Interviewer: The target is the Rap1a immunity protein domain-containing protein from Rhizobiaceae.

Its sequence: MRAGIANEILRAACAATVALPLVSEAALAERADISNHAMLGKMDPDERYPFIAGIIEGIAYHRYKAGGKDSQAMNCVYDWFYDDAKAVDQIYESFAEFPDYPPASVIDALVSRKCGKQ

The starting minibinder: NFEGLSKKELMKVFEELMKEARKKAKDLDEFFEEAFKFFADEFYFVKNGDIEGLRRLLEEVEEYLKSLD

A model of the two together, with the target as the first chain:
């Protein structure tokens, strides 16, 4: 009786152990899919700019709303992203430096450096 | 309208129209509600290679821009 129960518990533990790595890999793969390396790697170059521009629009909106309809905080983002010829290159350099972070997190950190924290 | 433009040219026109709309908008909350829909559509049409979808999108943005006058 004890030996049979212990064996079943051991098999369940082994199965759970095998399942845990598989679940962890699946969960990591899903979370890695939101990393900038994974997301941008699925895009042609022409797709990347509209994707990045959409993130910029969201960040600009958030600064406007969070600052009590602060147009200056919003416009700093737009002036940098659309009017600074180096902005897109700086974003890609930051993606390369932090490939495991989501694109929005990397861009937001860069915006904070350029335009100050919200 | 917008016939003969490449995908990259259509994307550039979209960017310029959206910049103009933002400058004309009197209610930025309303502007952003429309803008997020337009940017989502642009991304999907570019991703799917849907040039006709991009042309229709530009027509919609022009109509929105007219509504701001």
């Amino acid at each position: 009786m004890r030996a049979g129960i212990a064996n079943e518990i051991l098999r369940a533990a082994c199965a759970a152990t095998v399942a845990l790595p598989l679940v962890s890999e699946a969960a990591l793969a899903e979370r890695a899919d939101i990393s900038n390396h994974a997301m941008l790697g699925k895009m042609d170059p022409d797709e990347r700019y509209p994707f990045i521009a959409g993130i910029i629009e969201g960040i600009a909106y958030h600064r406007y709303k969070a600052g009590g309809k602060d147009s200056q905080a919003m416009n700093c983002v737009y002036d940098w992203f659309y009017d600074d010829a180096k902005a897109v290159d700086q974003i890609y350099e930051s993606f390369a430096e932090f490939p495991d972070y989501p694109p929005a997190s990397v861009i937001d950190a860069l915006v904070s450096r350029k335009c100050g924290k919200q | 309208n917008f016939e003969g433009l490449s995908k990259k040219e259509l994307m550039k026109v979209f960017e310029e129209l959206m910049k103009e709309a933002r400058k004309k908008a009197k209610d930025l909350d309303e502007f952003f509600e429309e803008a997020f829909k337009f940017f989502a559509d642009e991304f999907y049409f570019v991703k799917n290679g849907d040039i006709e979808g991009l042309r229709r999108l530009l027509e919609e943005v022009e109509e929105y821009l007219k509504s701001l006058d």

All structures and outcomes here are computed predictions, untested by experiment.

The first round changes binder asparagine 1 to methionine. What happens?

Designer: Predicted binding is much stronger. The starting design has no reliable placement on the target, and this variant does. Met1 sits in a loop and makes no lasting target contact, so the contacts don't explain the gain. The variant becomes the template, the best design so far, on which further replacements are made.

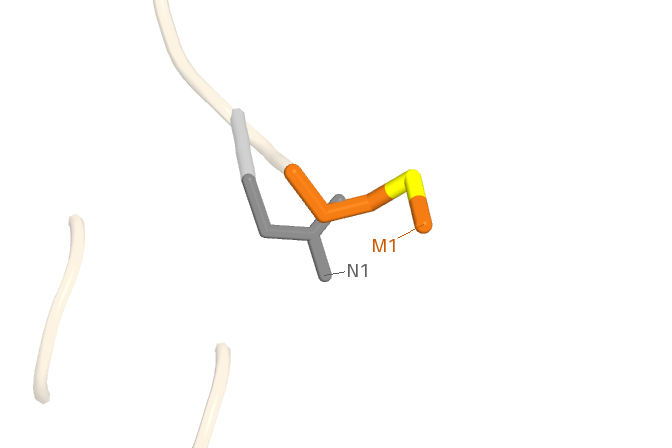
Asparagine 1 to methionine, with the old side chain gray and the new one orange; target residues, blue in close-ups, are too distant to appear here. Throughout, dashed lines are the polar contacts of just the one model drawn; some don't hold up in repeat predictions, and the text doesn't count them.

Interviewer: Round two combines phenylalanine 39 to tyrosine with leucine 58 to alanine. How does that fare?

Designer: The pair is predicted to be strongly deleterious, leaving no dependable binding mode. In the template, Phe39 on helix 2 rests against target Ala53, Gly54 and Glu57, while Leu58 on helix 3 has no steady partner on the target. That makes position 39 the likelier cause, though this round cannot separate them.

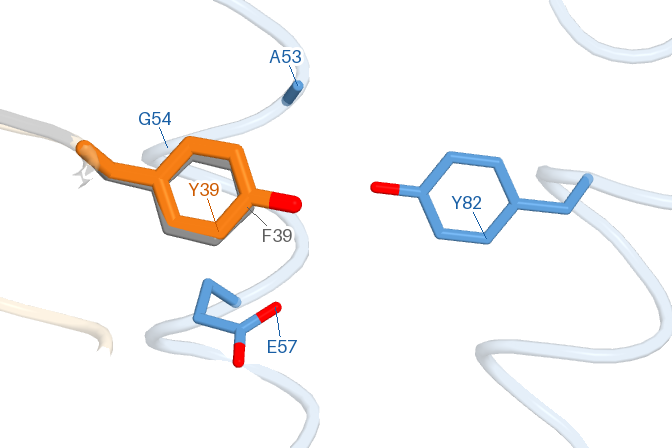
Phenylalanine 39 to tyrosine, overlaid on the template's pose, with target Ala53, Gly54, Glu57 and Tyr82.

Interviewer: What about methionine 18 to alanine with alanine 35 to valine?

Designer: Predicted binding is much weaker. Ala35 on helix 2 fits against target Glu57, whereas valine only grazes it, and binder Phe32 loses that residue too. New contacts, including a salt bridge from Lys19 to target Asp83, don't compensate. Branched valine may fit poorly, or trimming Met18, which makes no lasting target contact from helix 1, may loosen the binder's fold.

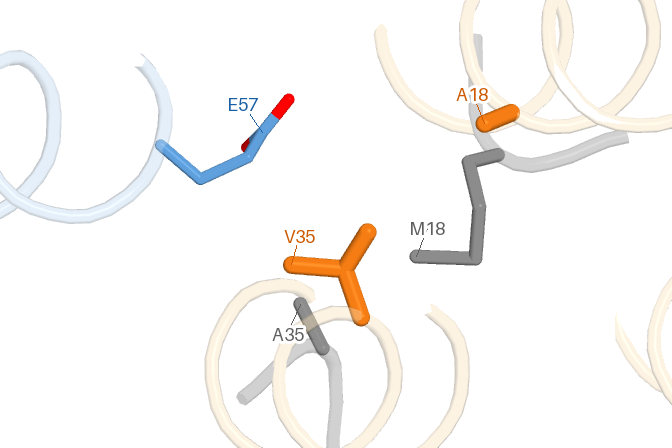
Alanine 35 to valine and methionine 18 to alanine, with target Glu57.

Interviewer: Round four pairs phenylalanine 31 to tyrosine with phenylalanine 39 to tyrosine.

Designer: Together they are predicted to be highly deleterious. The template's Phe31, on helix 2, lightly brushes target Glu57 and Tyr78, while Phe39 is more closely engaged. With a hydroxyl on each ring, the binder cannot be placed reliably.

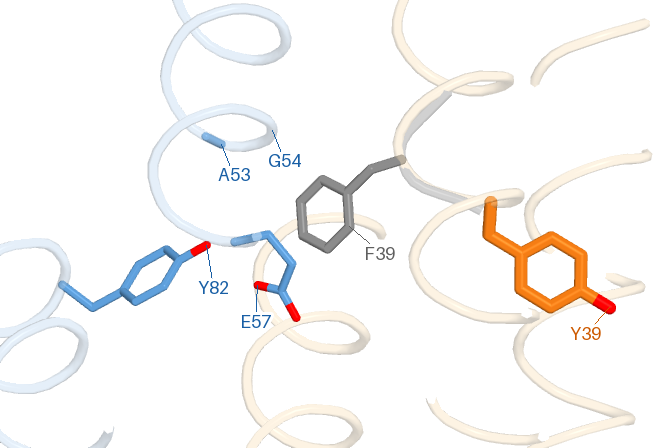
Phenylalanine 39 to tyrosine, superimposed on the template's pose, beside target Ala53, Gly54, Glu57 and Tyr82.

Interviewer: And phenylalanine 39 to tyrosine alone?

Designer: Predicted binding is again far weaker, so this replacement suffices to unsettle the complex. Target Ala53 and Gly54 are small, letting a ring lie close to their helix. An added hydroxyl may lack room there, or be buried without a hydrogen-bond partner.

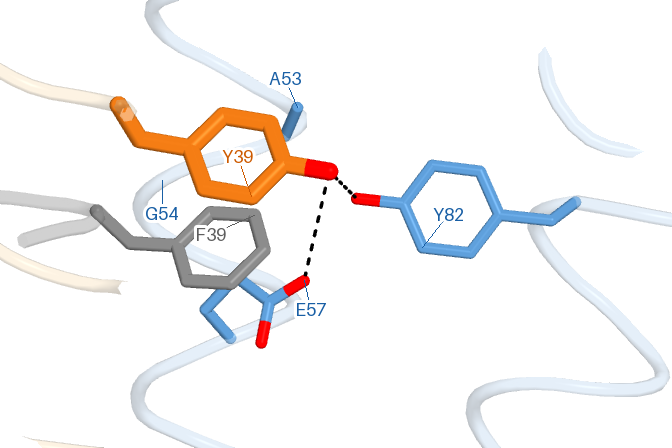
Phenylalanine 39 to tyrosine, with target Ala53, Gly54, Glu57 and Tyr82.

Interviewer: What does phenylalanine 36 to leucine do?

Designer: It is predicted to be strongly deleterious. Phe36 on helix 2 covers target Glu57, Gly58 and Tyr61, and with leucine no convincing complex forms. Both side chains are hydrophobic, which suggests that the broad, flat ring matters, filling the space over the glycine and meeting the tyrosine.

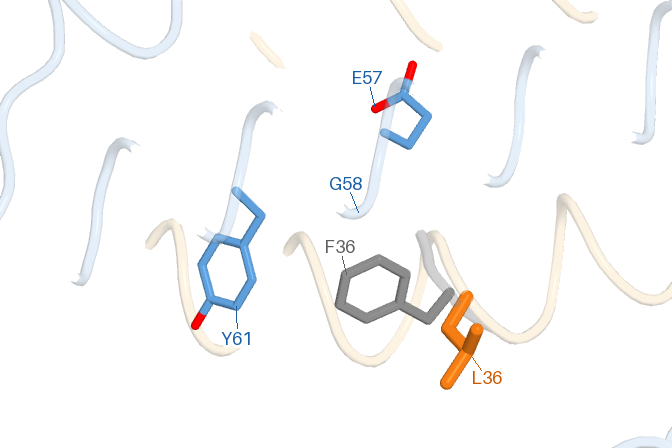
Phenylalanine 36 to leucine, with target Glu57, Gly58 and Tyr61.

Interviewer: Round seven brings phenylalanine 31 to tyrosine and aspartate 41 to asparagine.

Designer: This pair is predicted to be beneficial. Where Phe31 only brushes the target, Tyr31 leans on target Glu57 and hydrogen-bonds to it. Binder Asp29 gains a hydrogen bond to target Tyr64, while contacts with target Lys42 and Met43 disappear. Position 41 on helix 2 makes no steady target contact either way. The hydroxyl is a plausible cause, but its effect isn't isolated. Both replacements enter the template.

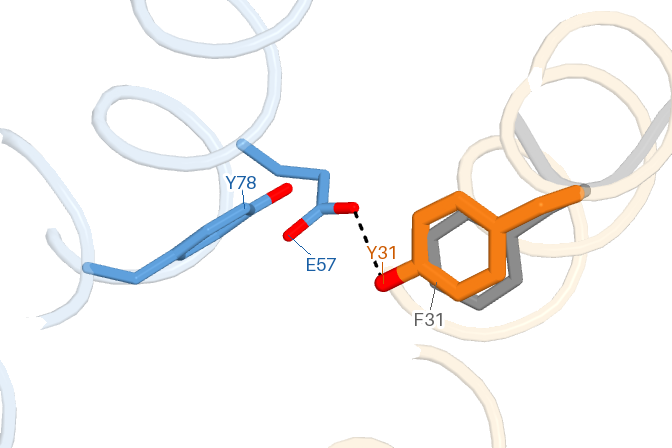
Phenylalanine 31 to tyrosine, with target Glu57 and Tyr78.

Interviewer: How does phenylalanine 39 to tyrosine behave on this template?

Designer: Predicted binding is much weaker here too. Phe39's packing against target Ala53 and Glu57 gives way to an uncertain placement. Evidently a hydroxyl that is accommodated at position 31 doesn't suit this patch.

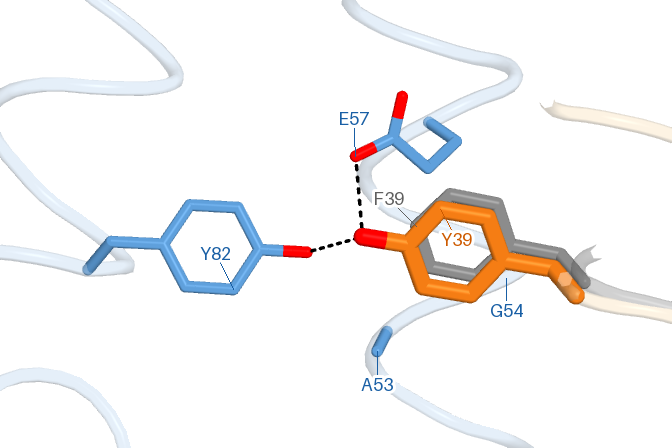
Phenylalanine 39 to tyrosine, near target Ala53, Gly54, Glu57 and Tyr82.

Interviewer: Next is glutamate 15 to methionine.

Designer: The predicted effect is strongly deleterious. Glu15 on helix 1 hydrogen-bonds to target Tyr49 and lies against target Tyr82. Methionine touches both rings but loses the hydrogen bond, so nonpolar contact seems a poor substitute for that polar link.

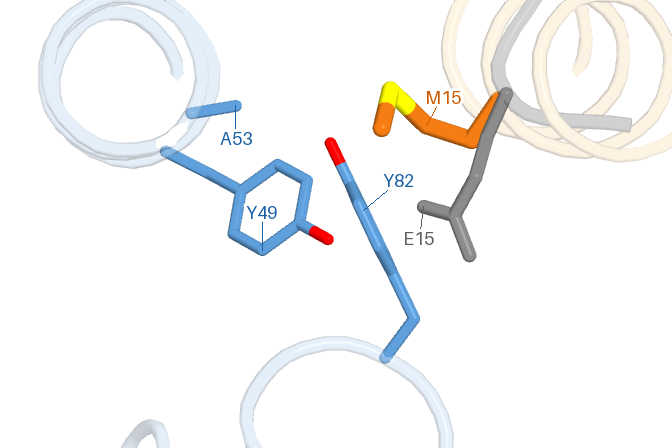
Glutamate 15 to methionine, with target Tyr49, Ala53 and Tyr82.

Interviewer: What comes of lysine 19 to valine with phenylalanine 36 to leucine?

Designer: Far weaker predicted binding, with no settled arrangement. Lys19 on helix 1 only skims target Asp83, whereas Phe36 spans target Glu57, Gly58 and Tyr61. Leu36 alone is damaging in round six and could account for this, leaving valine's effect unknown.

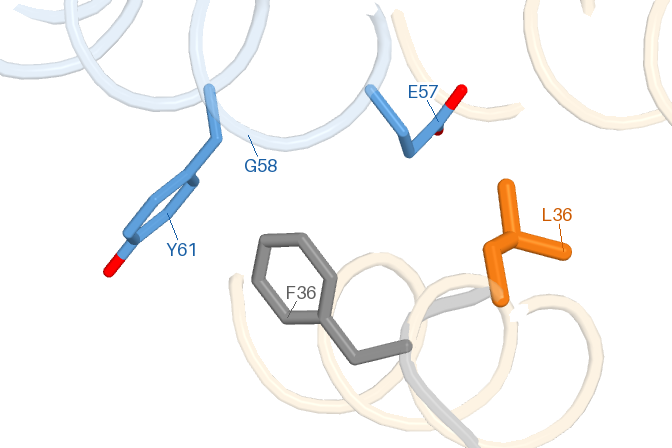
Phenylalanine 36 to leucine, overlaid on the template's pose, with target Glu57, Gly58 and Tyr61.

Interviewer: And phenylalanine 32 to valine?

Designer: That is predicted to be highly deleterious. Phe32 on helix 2 nestles among target Glu57, Ala60, Tyr61, Tyr64 and Met74. Valine is probably too short to fill this largely hydrophobic site, and it is less favorable in a helix. The variant has no trustworthy placement.

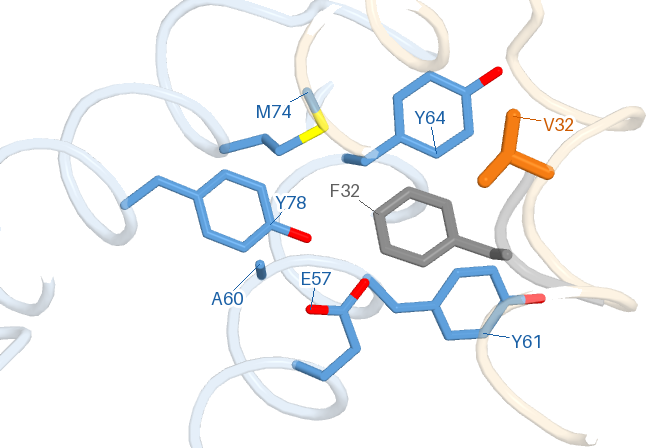
Phenylalanine 32 to valine, overlaid on the template's pose, with target Glu57, Ala60, Tyr61, Tyr64 and Met74.

Interviewer: Round twelve changes glutamate 42 to aspartate.

Designer: Predicted binding becomes much weaker, and the complex is no longer well defined. Glu42 on helix 2 has only a glancing contact with target Pro50, which hardly explains so large a loss. Aspartate's lower helix propensity may contribute.

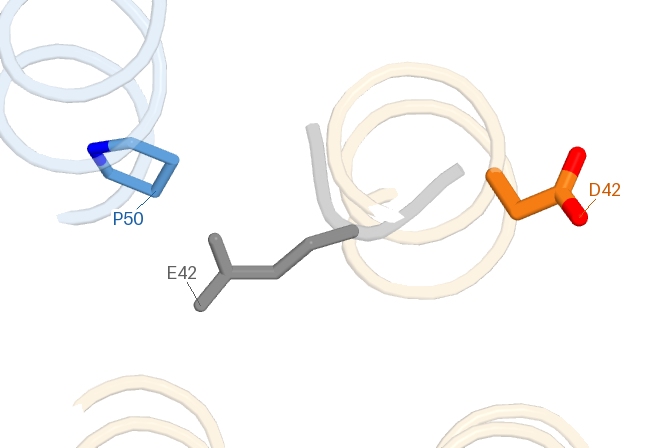
Glutamate 42 to aspartate, overlaid on the template's pose, with target Pro50.

Interviewer: What about phenylalanine 39 to lysine plus phenylalanine 43 to methionine?

Designer: They are predicted to be strongly deleterious. Lys39 meets target Gly54 instead of Ala53 and Glu57. Phe43 on helix 2 contacts target Glu47, Pro50 and Phe51, of which methionine keeps only Phe51. Binder Ala35 and Val46 lose packing as well. Removing both rings probably loosens the helix's fit, though their shares can't be separated.

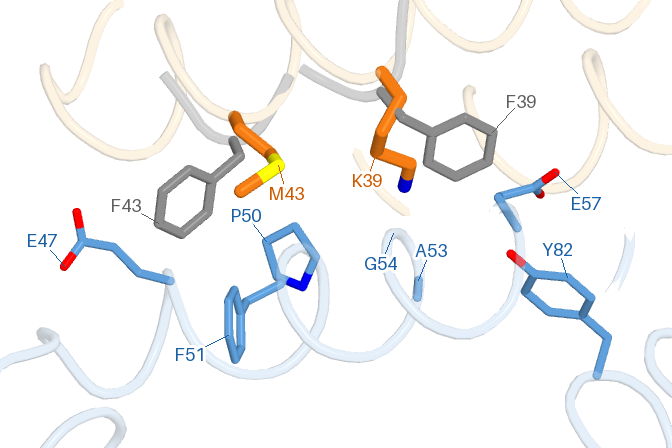
Phenylalanine 39 to lysine and phenylalanine 43 to methionine, with target Glu47, Pro50, Phe51, Ala53, Gly54 and Glu57.

Interviewer: Round fourteen changes glutamate 42 to arginine.

Designer: Predicted binding is stronger, and Arg42 joins the template. It lightly touches target Tyr49 and Ala53 as well as Pro50. Binder Glu15 gains packing against target Tyr49, and Asp29 trades its hydrogen bond to target Tyr64 for a salt bridge with target Lys65, while binder Lys7 and Tyr31 lose some packing. A long, helix-friendly, positive side chain may suit this acidic surface, which would also fit aspartate's result.

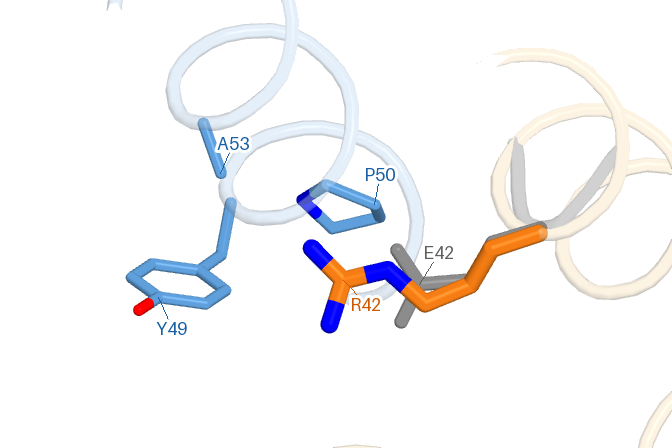
Glutamate 42 to arginine, with target Tyr49, Pro50 and Ala53.

Interviewer: How do glutamate 15 to arginine and lysine 47 to asparagine fare?

Designer: The combination is predicted to be highly deleterious, with no reliable docking. It removes the carboxylate that hydrogen-bonds to target Tyr49 and the helix 2 lysine that forms a salt bridge with target Glu47. Either loss could be responsible.

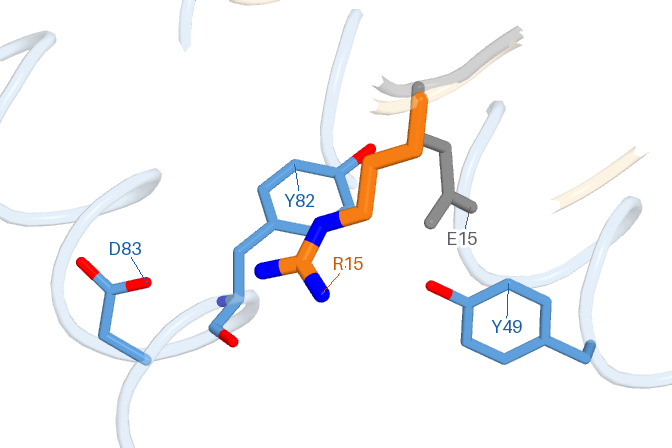
Glutamate 15 to arginine, overlaid on the template's pose, with target Tyr49, Tyr82 and Asp83.

Interviewer: And phenylalanine 32 to methionine with phenylalanine 36 to glutamate?

Designer: Predicted binding is far weaker. Met32 retains target Tyr61, Tyr64 and Met74 but loses Glu57. Glu36 gives up target Glu57 and Gly58 and scarcely reaches Tyr61. Contacts gained by binder Lys7, Lys19 and Asp29 don't make up for it. Lost ring packing and repulsion from target Glu57 are both plausible causes.

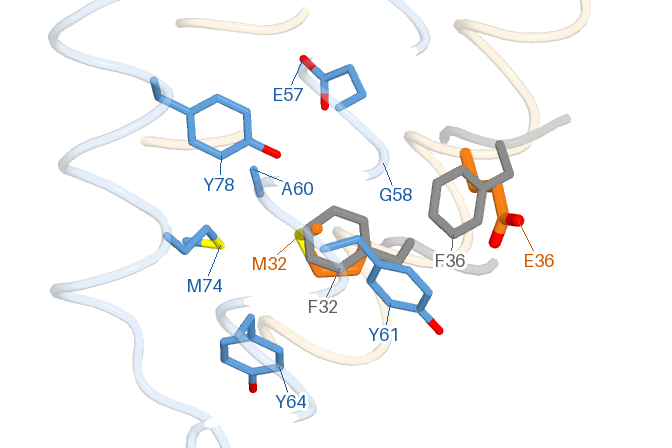
Phenylalanine 32 to methionine and phenylalanine 36 to glutamate, with target Glu57, Gly58, Tyr61, Tyr64 and Met74.

Interviewer: Round seventeen combines glutamate 34 to lysine with leucine 58 to alanine.

Designer: These are predicted to be beneficial, and both are kept. Neither position 34 on helix 2 nor 58 on helix 3 holds a target contact before or after, so direct contacts don't explain it. Binder Phe32 picks up target Ala60, and Asp29 switches from target Lys65 back to Tyr64. A less negative binder may complement the acidic site, or the helices may settle differently.

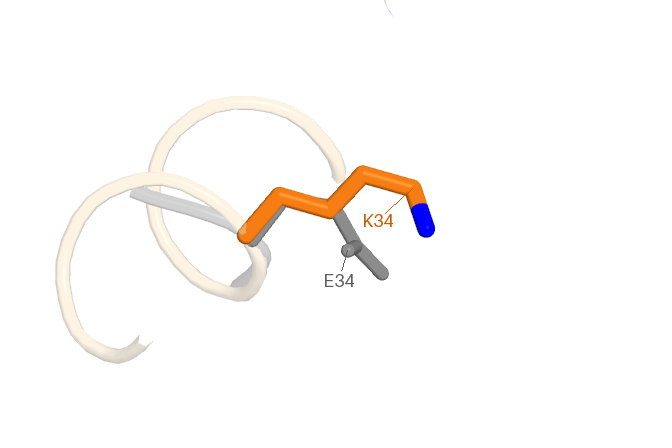
Glutamate 34 to lysine, with no target residue near enough to be drawn.

Interviewer: Which design is best overall?

Designer: That one, with much stronger predicted binding than the start and a confidently modelled interface. It carries Met1, Tyr31, Lys34, Asn41, Arg42 and Ala58.

Its sequence: MFEGLSKKELMKVFEELMKEARKKAKDLDEYFEKAFKFFANRFYFVKNGDIEGLRRLAEEVEEYLKSLD

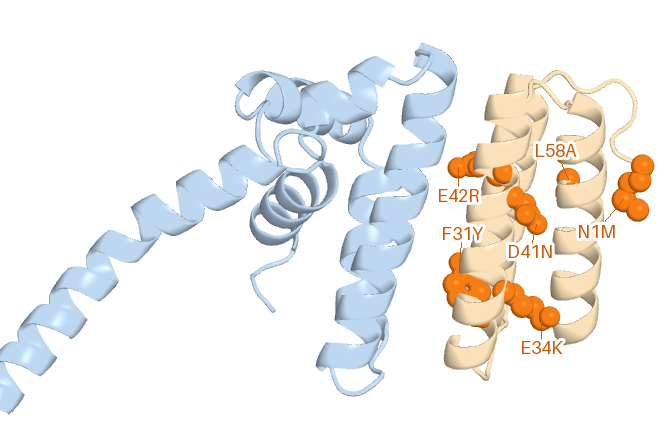
The final complex, with the target pale blue, the binder pale orange and side chains that differ from the start as orange spheres.

Interviewer: What does this target want from a binder?

Designer: The predictions favor an aromatic face on helix 2. Phe32 sits among target Ala60, Tyr61, Tyr64 and Met74, Phe36 over target Gly58, and Phe39 against target Ala53 and Glu57. Single replacements support each of those rings. Phe43 beside target Pro50 and Phe51, and a small Ala35 against target Glu57, also appear preferred, though that evidence comes from paired replacements.

Around this core, they favor matched polar groups: Glu15 for target Tyr49 and, less certainly, Tyr31 for target Glu57 and Lys47 for target Glu47. Arginine is the best residue tried at 42, and Met1 helps for reasons the contacts don't reveal.

They disfavor shrinking the core rings or swapping them for charged side chains, adding a hydroxyl at 39, removing the carboxylate at 15, and placing aspartate at 42.